Engineer: The target is bacterial 1-(5-phosphoribosyl)-5-[(5-phosphoribosylamino)methylideneamino] imidazole-4-carboxamide isomerase: MLILPAIDLIDGRTVRLSQGDYDRKTDYGLDPVEVARGFEAEGAEWLHVVDLDGAKAGSPQNLAVLRAIAQATDLRIEFGGGLRDTAAIEAALNAGAARVVLGSRLAQDLEFAEEVFSRYGERVVAGIDTRNGLVAVHGWLDTGEMRGTELARRLQALGCRRVITTDIAKDGSLEGPDLQGLIDMADAVSIPVIASGGVSNLADLKALKALPAPGVEGVITGKALYEGRFTLAEALAV

The starting nanobody, numbered sequentially, is: QVQLVESGGGLVQVGGSLRLSCVVSGSNFILALIGWYRQAPGKRREMVADIAMFGFTNYAGSVKGRFTISRDNAKKTSYLQMNNVKPEDTGVYYCRLRSAGDYWGQGTQVTVSS

Here is the predicted structure of the unmutated complex.
Amino acid sequence: MLILPAIDLIDGRTVRLSQGDYDRKTDYGLDPVEVARGFEAEGAEWLHVVDLDGAKAGSPQNLAVLRAIAQATDLRIEFGGGLRDTAAIEAALNAGAARVVLGSRLAQDLEFAEEVFSRYGERVVAGIDTRNGLVAVHGWLDTGEMRGTELARRLQALGCRRVITTDIAKDGSLEGPDLQGLIDMADAVSIPVIASGGVSNLADLKALKALPAPGVEGVITGKALYEGRFTLAEALAV
Amino acid sequence: QVQLVESGGGLVQVGGSLRLSCVVSGSNFILALIGWYRQAPGKRREMVADIAMFGFTNYAGSVKGRFTISRDNAKKTSYLQMNNVKPEDTGVYYCRLRSAGDYWGQGTQVTVSS
């Protein structure tokens, strides 16, 4: 099972939001390049980077930090936040992202989704944020309810090659992952699924590894690492 | 090569204060879990305090409110401030660094006298 340590960025600084709420952030005050070097030294292969300024603004705001991380490490970087058009995707790839994570635009514009999956293939990952299994992105509550698994099926049919699924209620928490939600997602699609949210200890990682869901390829972890619930080297050894 | 050097141990009166230091070389200090452990004669080594990569701390119940762990990333140093010491605080104090490896210092003796 792949372990993806996470770096969330505001104003070029490493932060962590509770449940995706910008008013509930923890500012860790460390240089994200130094954090990335540390993860690499502990054996990380992938780095999950979220441009929270970009997500808020609707366009990438921390590409200079992405470039600095890519220049300082050999990590494969997945980068998200504010990537709403092909120009933004190209800018992130050119800055050194191995792949990009797109969110709400994929659900809002299926013609765009099909275009980017066709054009970029494995270099585009769909980020699906859920709350109680329902798609939960800003501005979508008025269009009715859609299950995250249904959105994933539709995106796979359009050429999506990989999904990151986040339980928003557990993101930035230490309350344990949504194991049933991950089983449901892995059953709904035939493409790799990456888990995000709620990991608090090594027992959670063991539970994720033991899931009857071989389609769950990996897990993103941030807060548990930052608070010393385990080291990345310990997580990689599970 | 990772090395941990503790200092600041010695004799202290009951109710007094002492500050231990652990200087680390040869490691990725920023991401490390830094801990202080102690061993009294005839007892097992026990955790006293630790501090995570971003300054989150944990304390043994017996020292909470009396001891403070800190870290200075620029100096690659952890400190254990021991206040209001008690006879049961007597022992050898060890610095521990957990990162890609698990490393221990040689220890520094703390003796609390009445």
């Amino acid at each position: 099972m792949l372990i993806l340590p996470a770096i969330d960025l505001i104003d070029g600084r490493t932060v962590r939001l509770s449940q995706g709420d910008y008013d509930r952030k923890t500012d860790y005050g460390l240089d994200p390049v130094e954090v990335a070097r540390g993860f690499e030294a502990e054996g990380a292969e992938w780095l999950h980077v979220v441009d929270l300024d970009g997500a808020k603004a609707g366009s990438p705001q921390n590409l200079a930090v992405l470039r600095a991380i890519a220049q300082a490490t050999d990590l494969r970087i997945e980068f998200g936040g504010g990537l709403r058009d092909t120009a933004a995707i190209e800018a992130a790839l050119n800055a050194g992202a191995a792949r990009v994570v797109l969110g709400s635009r994929l659900a809002q514009d299926l013609e765009f989704a099909e275009e980017v999956f066709s054009r970029y293939g494995e270099r585009v990952v769909a980020g699906i944020d859920t709350r109680n299994g329902l798609v939960a992105v800003h501005g979508w509550l008025d269009t009715g309810e859609m299950r995250g698994t249904e959105l994933a099926r539709r995106l796979q049919a359009l050429g999506c090659r990989r999904v990151i699924t986040t339980d928003i209620a557990k993101d930035g928490s230490l309350e344990g992952p949504d194991l049933q939600g991950l089983i449901d997602m892995a059953d709904a699609v035939s493409i790799p699924v990456i888990a995000s949210g709620g990991v608090s200890n090594l027992a959670d990682l063991k539970a994720l590894k033991a899931l009857p869901a071989p389609g769950v390829e990996g897990v993103i972890t941030g807060k548990a690492l930052y608070e010393g619930r385990f080291t990345l080297a310990e997580a990689l050894a599970v | 090569q990772v090395q941990l050097v503790e200092s600041g141990g010695g004799l202290v009166q009951v109710g007094g204060s002492l500050r231990l230091s652990c200087v680390v070389s040869g490691s990725n200090f920023i991401l490390a879990l830094i801990g202080w452990y102690r061993q009294a004669p005839g007892k097992r080594r026990e955790m006293v305090a630790d501090i995570a990569m971003f300054g989150f701390t944990n304390y043994a119940g017996s020292v909470k409110g009396r001891f403070t762990i800190s870290r200075d990333n620029a100096k690659k140093t952890s400190y254990l401030q021991m206040n209001n010491v008690k006879p049961e605080d007597t022992g050898v104090y060890y610095c521990r660094l957990r990162s890609a490896g698990d490393y221990w210092g040689q220890g520094t003796q703390v003796t609390v006298s009445s």

Analyst: Every structure and effect on binding here comes from a computational prediction, not a measurement.

Engineer: What does Asn28→Asp + Ser99→Asp, in CDR1 and CDR3, do?

Analyst: The calculation disfavors it, so the starting design remains the baseline. Asn28 grazes target Arg37, Gly38 and Ala41, while Ser99 grazes target Glu42, Thr231 and Ala233. The variant has no reliable pose, so repulsion between the new acids and Glu42 is only a possibility.

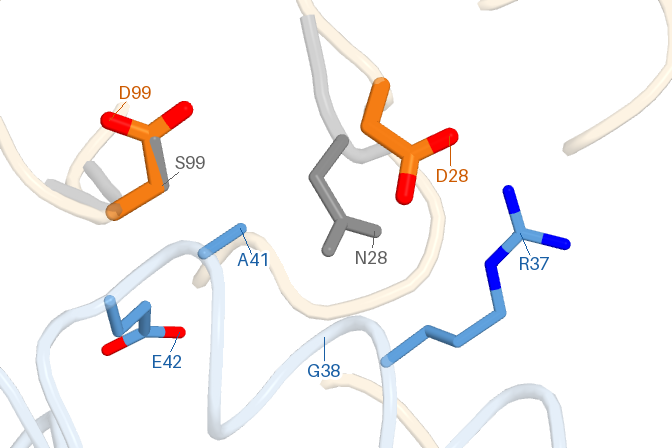
Asn28→Asp + Ser99→Asp, with old side chains gray, new ones orange, and target Arg37, Gly38, Ala41 and Glu42 blue. In every panel, a dashed line is a polar contact in that particular model; the description keeps to bonds found in a majority of the models.

Engineer: And Met53→Tyr + Ser99→Asn, in CDR2 and CDR3?

Analyst: That is disfavored too, and cannot be placed with confidence. Flexible Met53 rests against target Val35 and Tyr226, where a rigid ring may fit poorly, though either edit could be responsible.

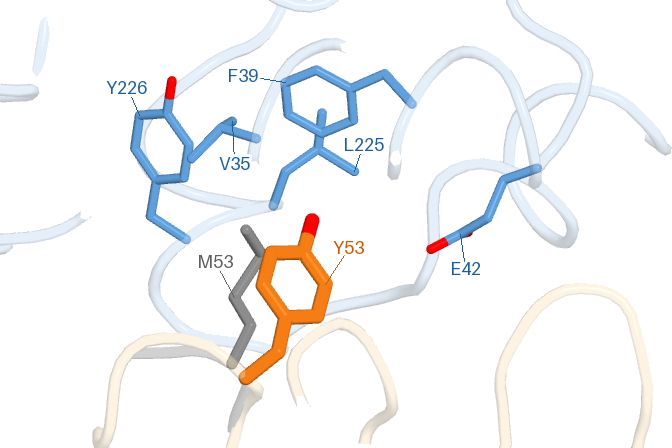
Met53→Tyr, with target Val35, Phe39 and Tyr226.

Engineer: What about Leu33→Val + Phe54→Tyr + Arg98→Leu, one edit in each CDR?

Analyst: It is strongly disfavored, with no dependable pose. In the baseline, Leu33 skims target Gly228, Phe54 lies against target Leu30 and Tyr226, and Arg98 forms a salt bridge with target Glu234. Leucine cannot keep that charge pair, a plausible cost that this step does not isolate.

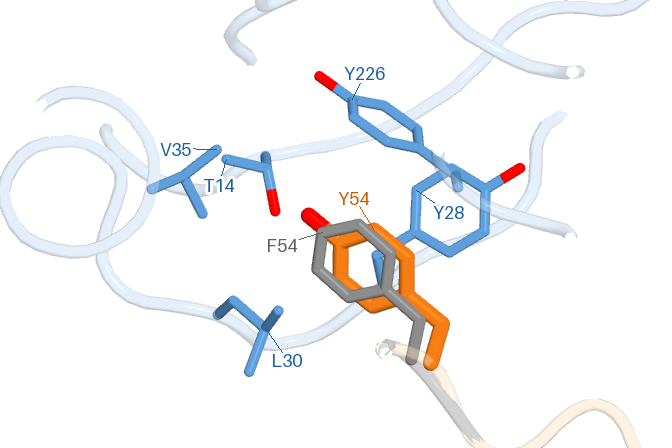
Phe54→Tyr, with target Tyr28, Leu30 and Tyr226.

Engineer: How does Ile30→Val in CDR1 fare?

Analyst: The calculation is essentially indifferent, and the baseline stays. Isoleucine touches target Leu30 and Glu34; valine, one carbon smaller, keeps only Glu34, apparently at little cost.

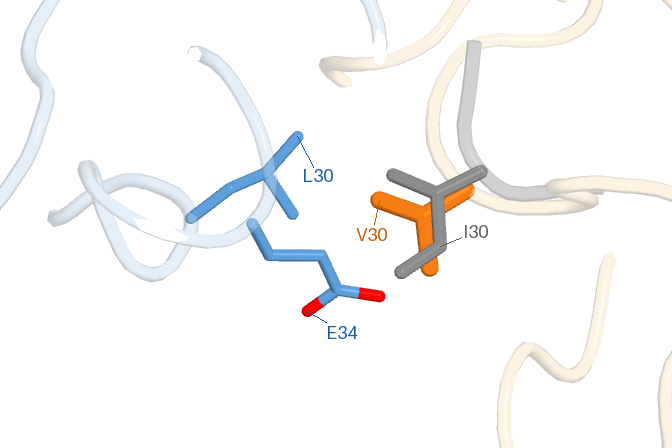
Ile30→Val, with target Leu30 and Glu34.

Engineer: And Leu33→Phe, in the same loop?

Analyst: This one is disfavored. Leucine hardly reaches target Gly228, yet the larger phenylalanine yields no trustworthy pose. Its flat ring may not suit the space available.

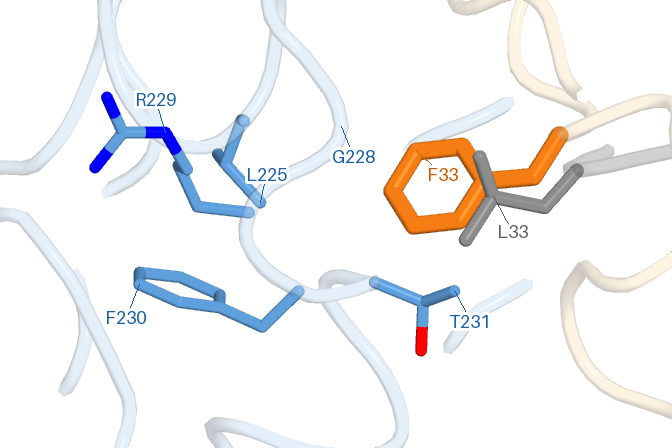
Leu33→Phe, with target Gly228, Phe230 and Thr231.

Engineer: What comes of Ile30→Val + Leu33→Ile + Phe56→Tyr, across CDR1 and CDR2?

Analyst: The calculation favors it, and all three edits enter the baseline. Ile33 settles against target Gly228 and Thr231, suggesting that branching nearer the backbone suits this loop. Val30 retains target Leu30 and Glu34, and Tyr56 leans on target Glu227 as phenylalanine does. Since Val30 alone is neutral, the gain probably involves one or both of the other edits.

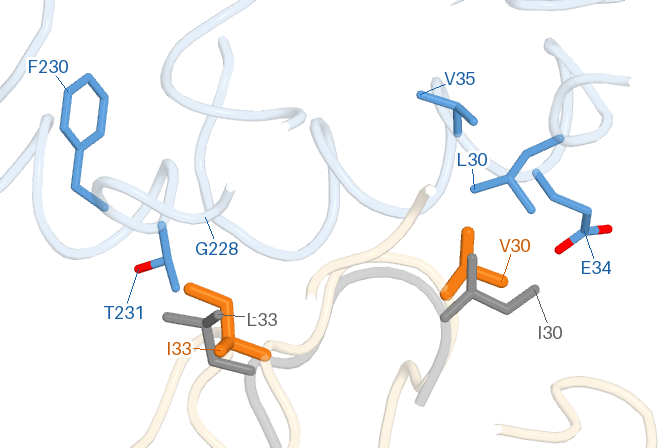
Ile30→Val + Leu33→Ile, with target Leu30, Glu34, Gly228 and Thr231.

Engineer: From there, what about Asn28→Asp + Arg98→Lys?

Analyst: The pair is heavily disfavored. Where Asn28 brushes target Arg37 and Gly38, Asp28 sits close to target Glu42, negative beside negative. Lys98 preserves the salt bridge to target Glu234, so repulsion is a reasonable suspect, although arginine's broader hydrogen-bonding head may also matter.

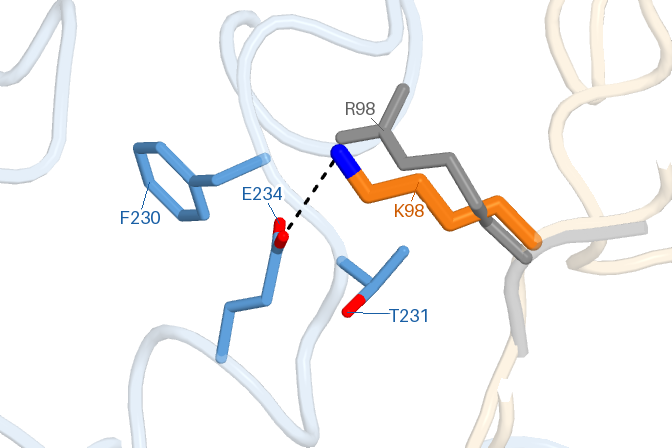
Arg98→Lys, with target Phe230, Thr231 and Glu234.

Engineer: And Asn28→Ser alone?

Analyst: It comes out about level, leaving the baseline unchanged. Faint contact with target Arg37 and Gly38 becomes faint contact with Gly38 alone, so the amide seems to contribute little.

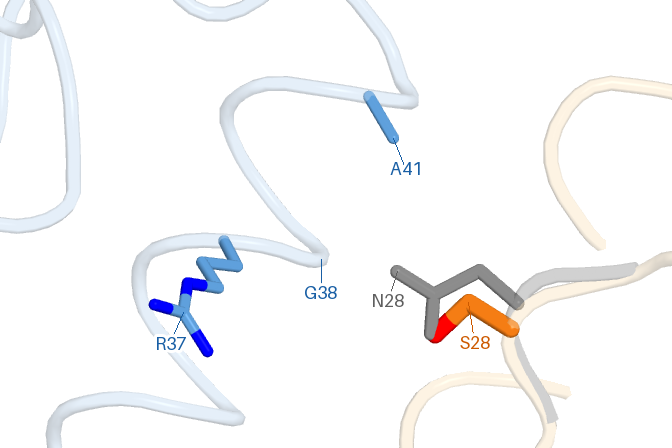
Asn28→Ser, with target Arg37, Gly38 and Ala41.

Engineer: What happens with Asn28→Ser + Leu31→Gly, both in CDR1?

Analyst: This step is favored, and both edits carry forward. Leu31 covers target Val35, Gly38 and Phe39, whereas Gly31 only skims target Glu42 and Thr231. The pose shifts: Ile33 reaches target Phe230, Phe54 reaches target Phe39, and Asn58 hydrogen-bonds to the backbone of target Glu227. Binder Ala52, Met53 and Ala100 lose their packing with target Glu227, Tyr226 and Glu42, respectively. With Ser28 neutral alone, glycine probably drives the gain by allowing this rearrangement.

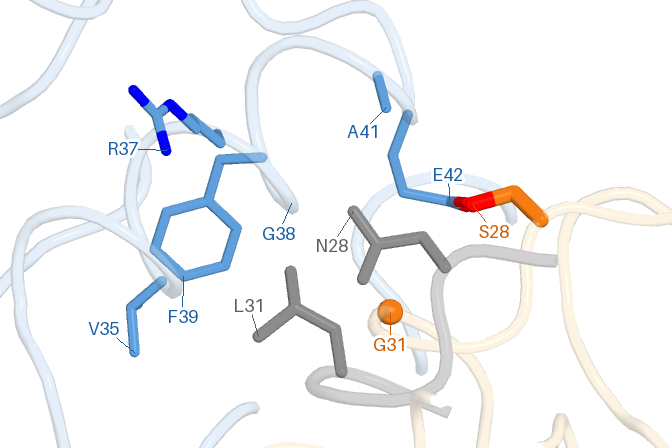
Asn28→Ser + Leu31→Gly, with target Val35, Gly38, Phe39 and Glu42.

Engineer: How about Asn58→Tyr in CDR2?

Analyst: The calculation disfavors it. Tyrosine keeps the hydrogen bond to target Glu227's backbone, but the cost appears to fall on CDR3. Arg98 loses its hydrogen bond to target Arg229's backbone and its packing against target Glu234, and Ser99's backbone lets go of target Thr231.

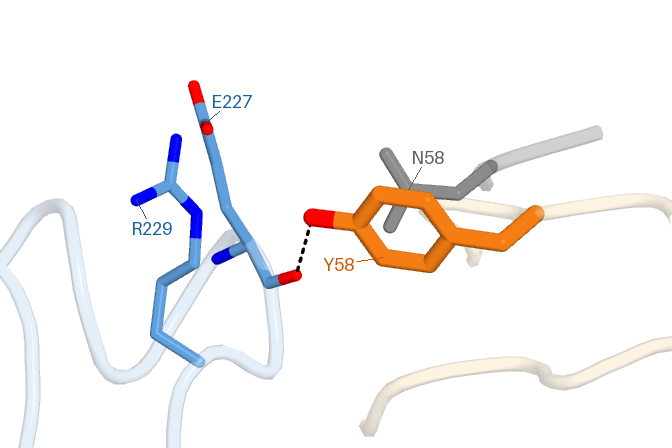
Asn58→Tyr, with target Glu227 and Arg229.

Engineer: And Arg98→Tyr + Ser99→Phe + Ala100→Met, all in CDR3?

Analyst: Disfavored by a wide margin, with no credible pose. In the baseline, Arg98 pairs with target Glu234, Ser99's backbone bonds to target Thr231, and Ala100 grazes target Ala233. Removing the charge while adding hydrophobic bulk probably disrupts this polar network.

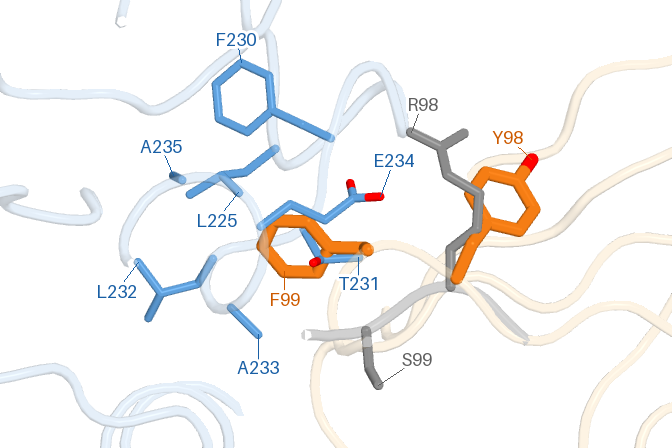
Arg98→Tyr + Ser99→Phe laid onto the baseline's pose, with target Thr231, Ala233 and Glu234.

Engineer: What does Gly31→Ile do?

Analyst: It is favored and becomes the baseline. In place of glycine's faint contacts, isoleucine lies against target Val35, Gly38, Phe39 and Glu42. The pose shifts again, bringing binder Val30 onto target Leu30, Glu34 and Val35, while Ile33 leaves target Phe230 and Phe54 leaves target Val35 and Phe39. Target Gly38 has no side chain, so it may leave a hollow in the helix that isoleucine fills well.

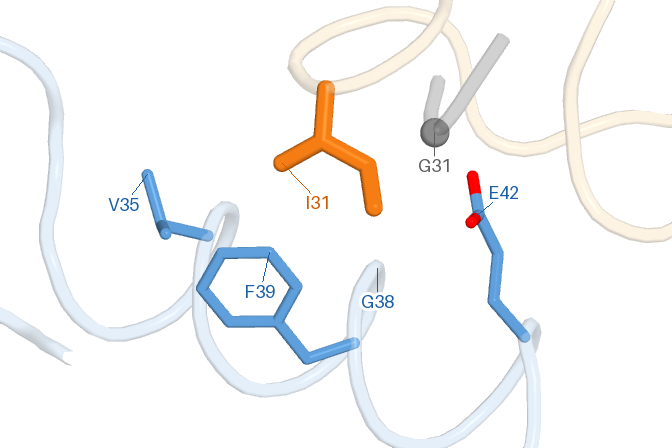
Gly31→Ile, with target Val35, Gly38, Phe39 and Glu42.

Engineer: What about Phe54→Leu + Tyr56→Trp + Ser99→Glu?

Analyst: The calculation sharply disfavors them. Phe54 spans target Thr14, Val15, Arg16, Tyr28, Leu30 and Tyr226; leucine gives up Thr14, Val15 and Tyr28. Trp56 keeps target Glu227 and adds Gln19, while Met53 trades target Val35 for Phe39. Glu99 replaces serine's light touch with a negative charge near target Glu42. Lost packing and repulsion could both contribute.

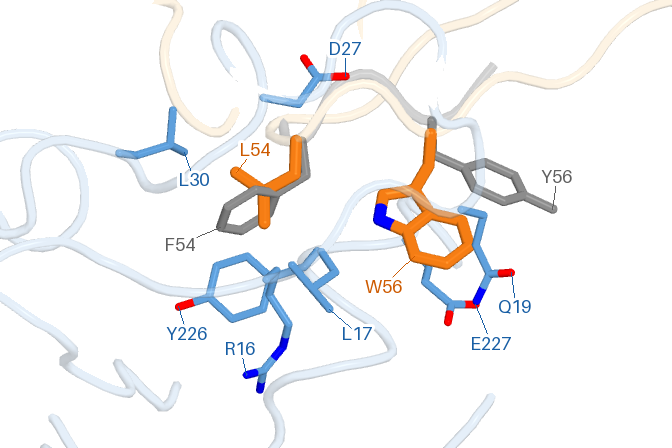
Phe54→Leu + Tyr56→Trp, with target Arg16, Gln19, Leu30, Tyr226 and Glu227.

Engineer: And Ile31→Thr + Gly55→Leu, in CDR1 and CDR2?

Analyst: The pair is favored and joins the baseline. Threonine, branched like isoleucine, stays against target Val35, Gly38 and Phe39 and now hydrogen-bonds to Glu42. Leu55 meets target Tyr28, where glycine makes no lasting contact. Met53 gains target Phe39 and Phe54 forms a backbone-to-backbone hydrogen bond with target Tyr226, while Ala100 leaves target Glu42. Both edits offer plausible benefits, so neither can take sole credit.

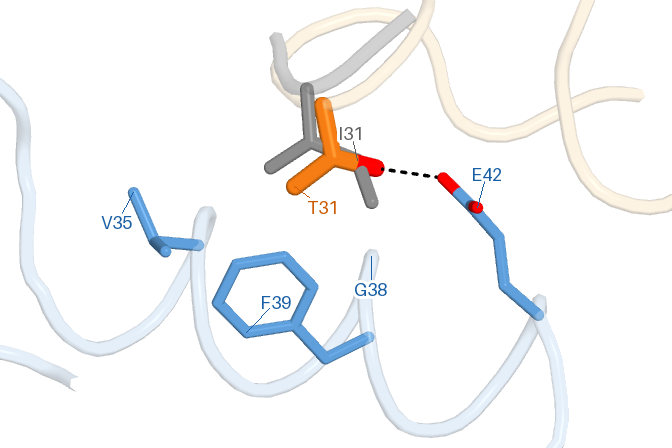
Ile31→Thr, with target Val35, Gly38, Phe39 and Glu42.

Engineer: Which design is best overall?

Analyst: The current baseline, which the calculation strongly favors over the start and places with confidence. It carries Asn28→Ser + Ile30→Val + Leu31→Thr + Leu33→Ile + Gly55→Leu + Phe56→Tyr: QVQLVESGGGLVQVGGSLRLSCVVSGSSFVTAIIGWYRQAPGKRREMVADIAMFLYTNYAGSVKGRFTISRDNAKKTSYLQMNNVKPEDTGVYYCRLRSAGDYWGQGTQVTVSS

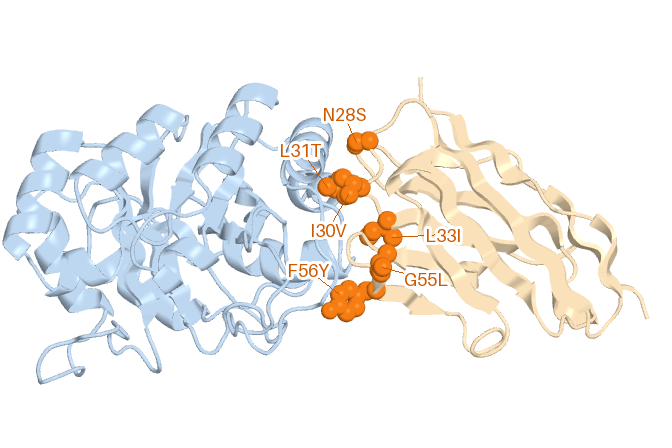
The final complex, with the target pale blue, the binder pale orange and side chains that differ from the start as orange spheres.

Engineer: So what does this target want from a binder?

Analyst: The predictions favor compact, branched side chains in CDR1: Val30 and Thr31 along the target helix from Glu34 to Glu42, with a hydrogen bond to Glu42, and Ile33 against target Gly228 and Thr231. In CDR2, they favor hydrophobic Met53, Phe54 and Leu55 around target Tyr28, Leu30 and Tyr226, with Ala52 and Tyr56 against target Glu227. Framework Asn73 hydrogen-bonds to target Tyr28, and Arg98 supplies a positive charge for target Glu234.

They disfavor phenylalanine at binder position 33 and tyrosine at 58. On the less direct evidence of combined edits, they also discourage replacing Met53, Phe54 or Arg98, and putting acids at binder positions 28 or 99, near target Glu42.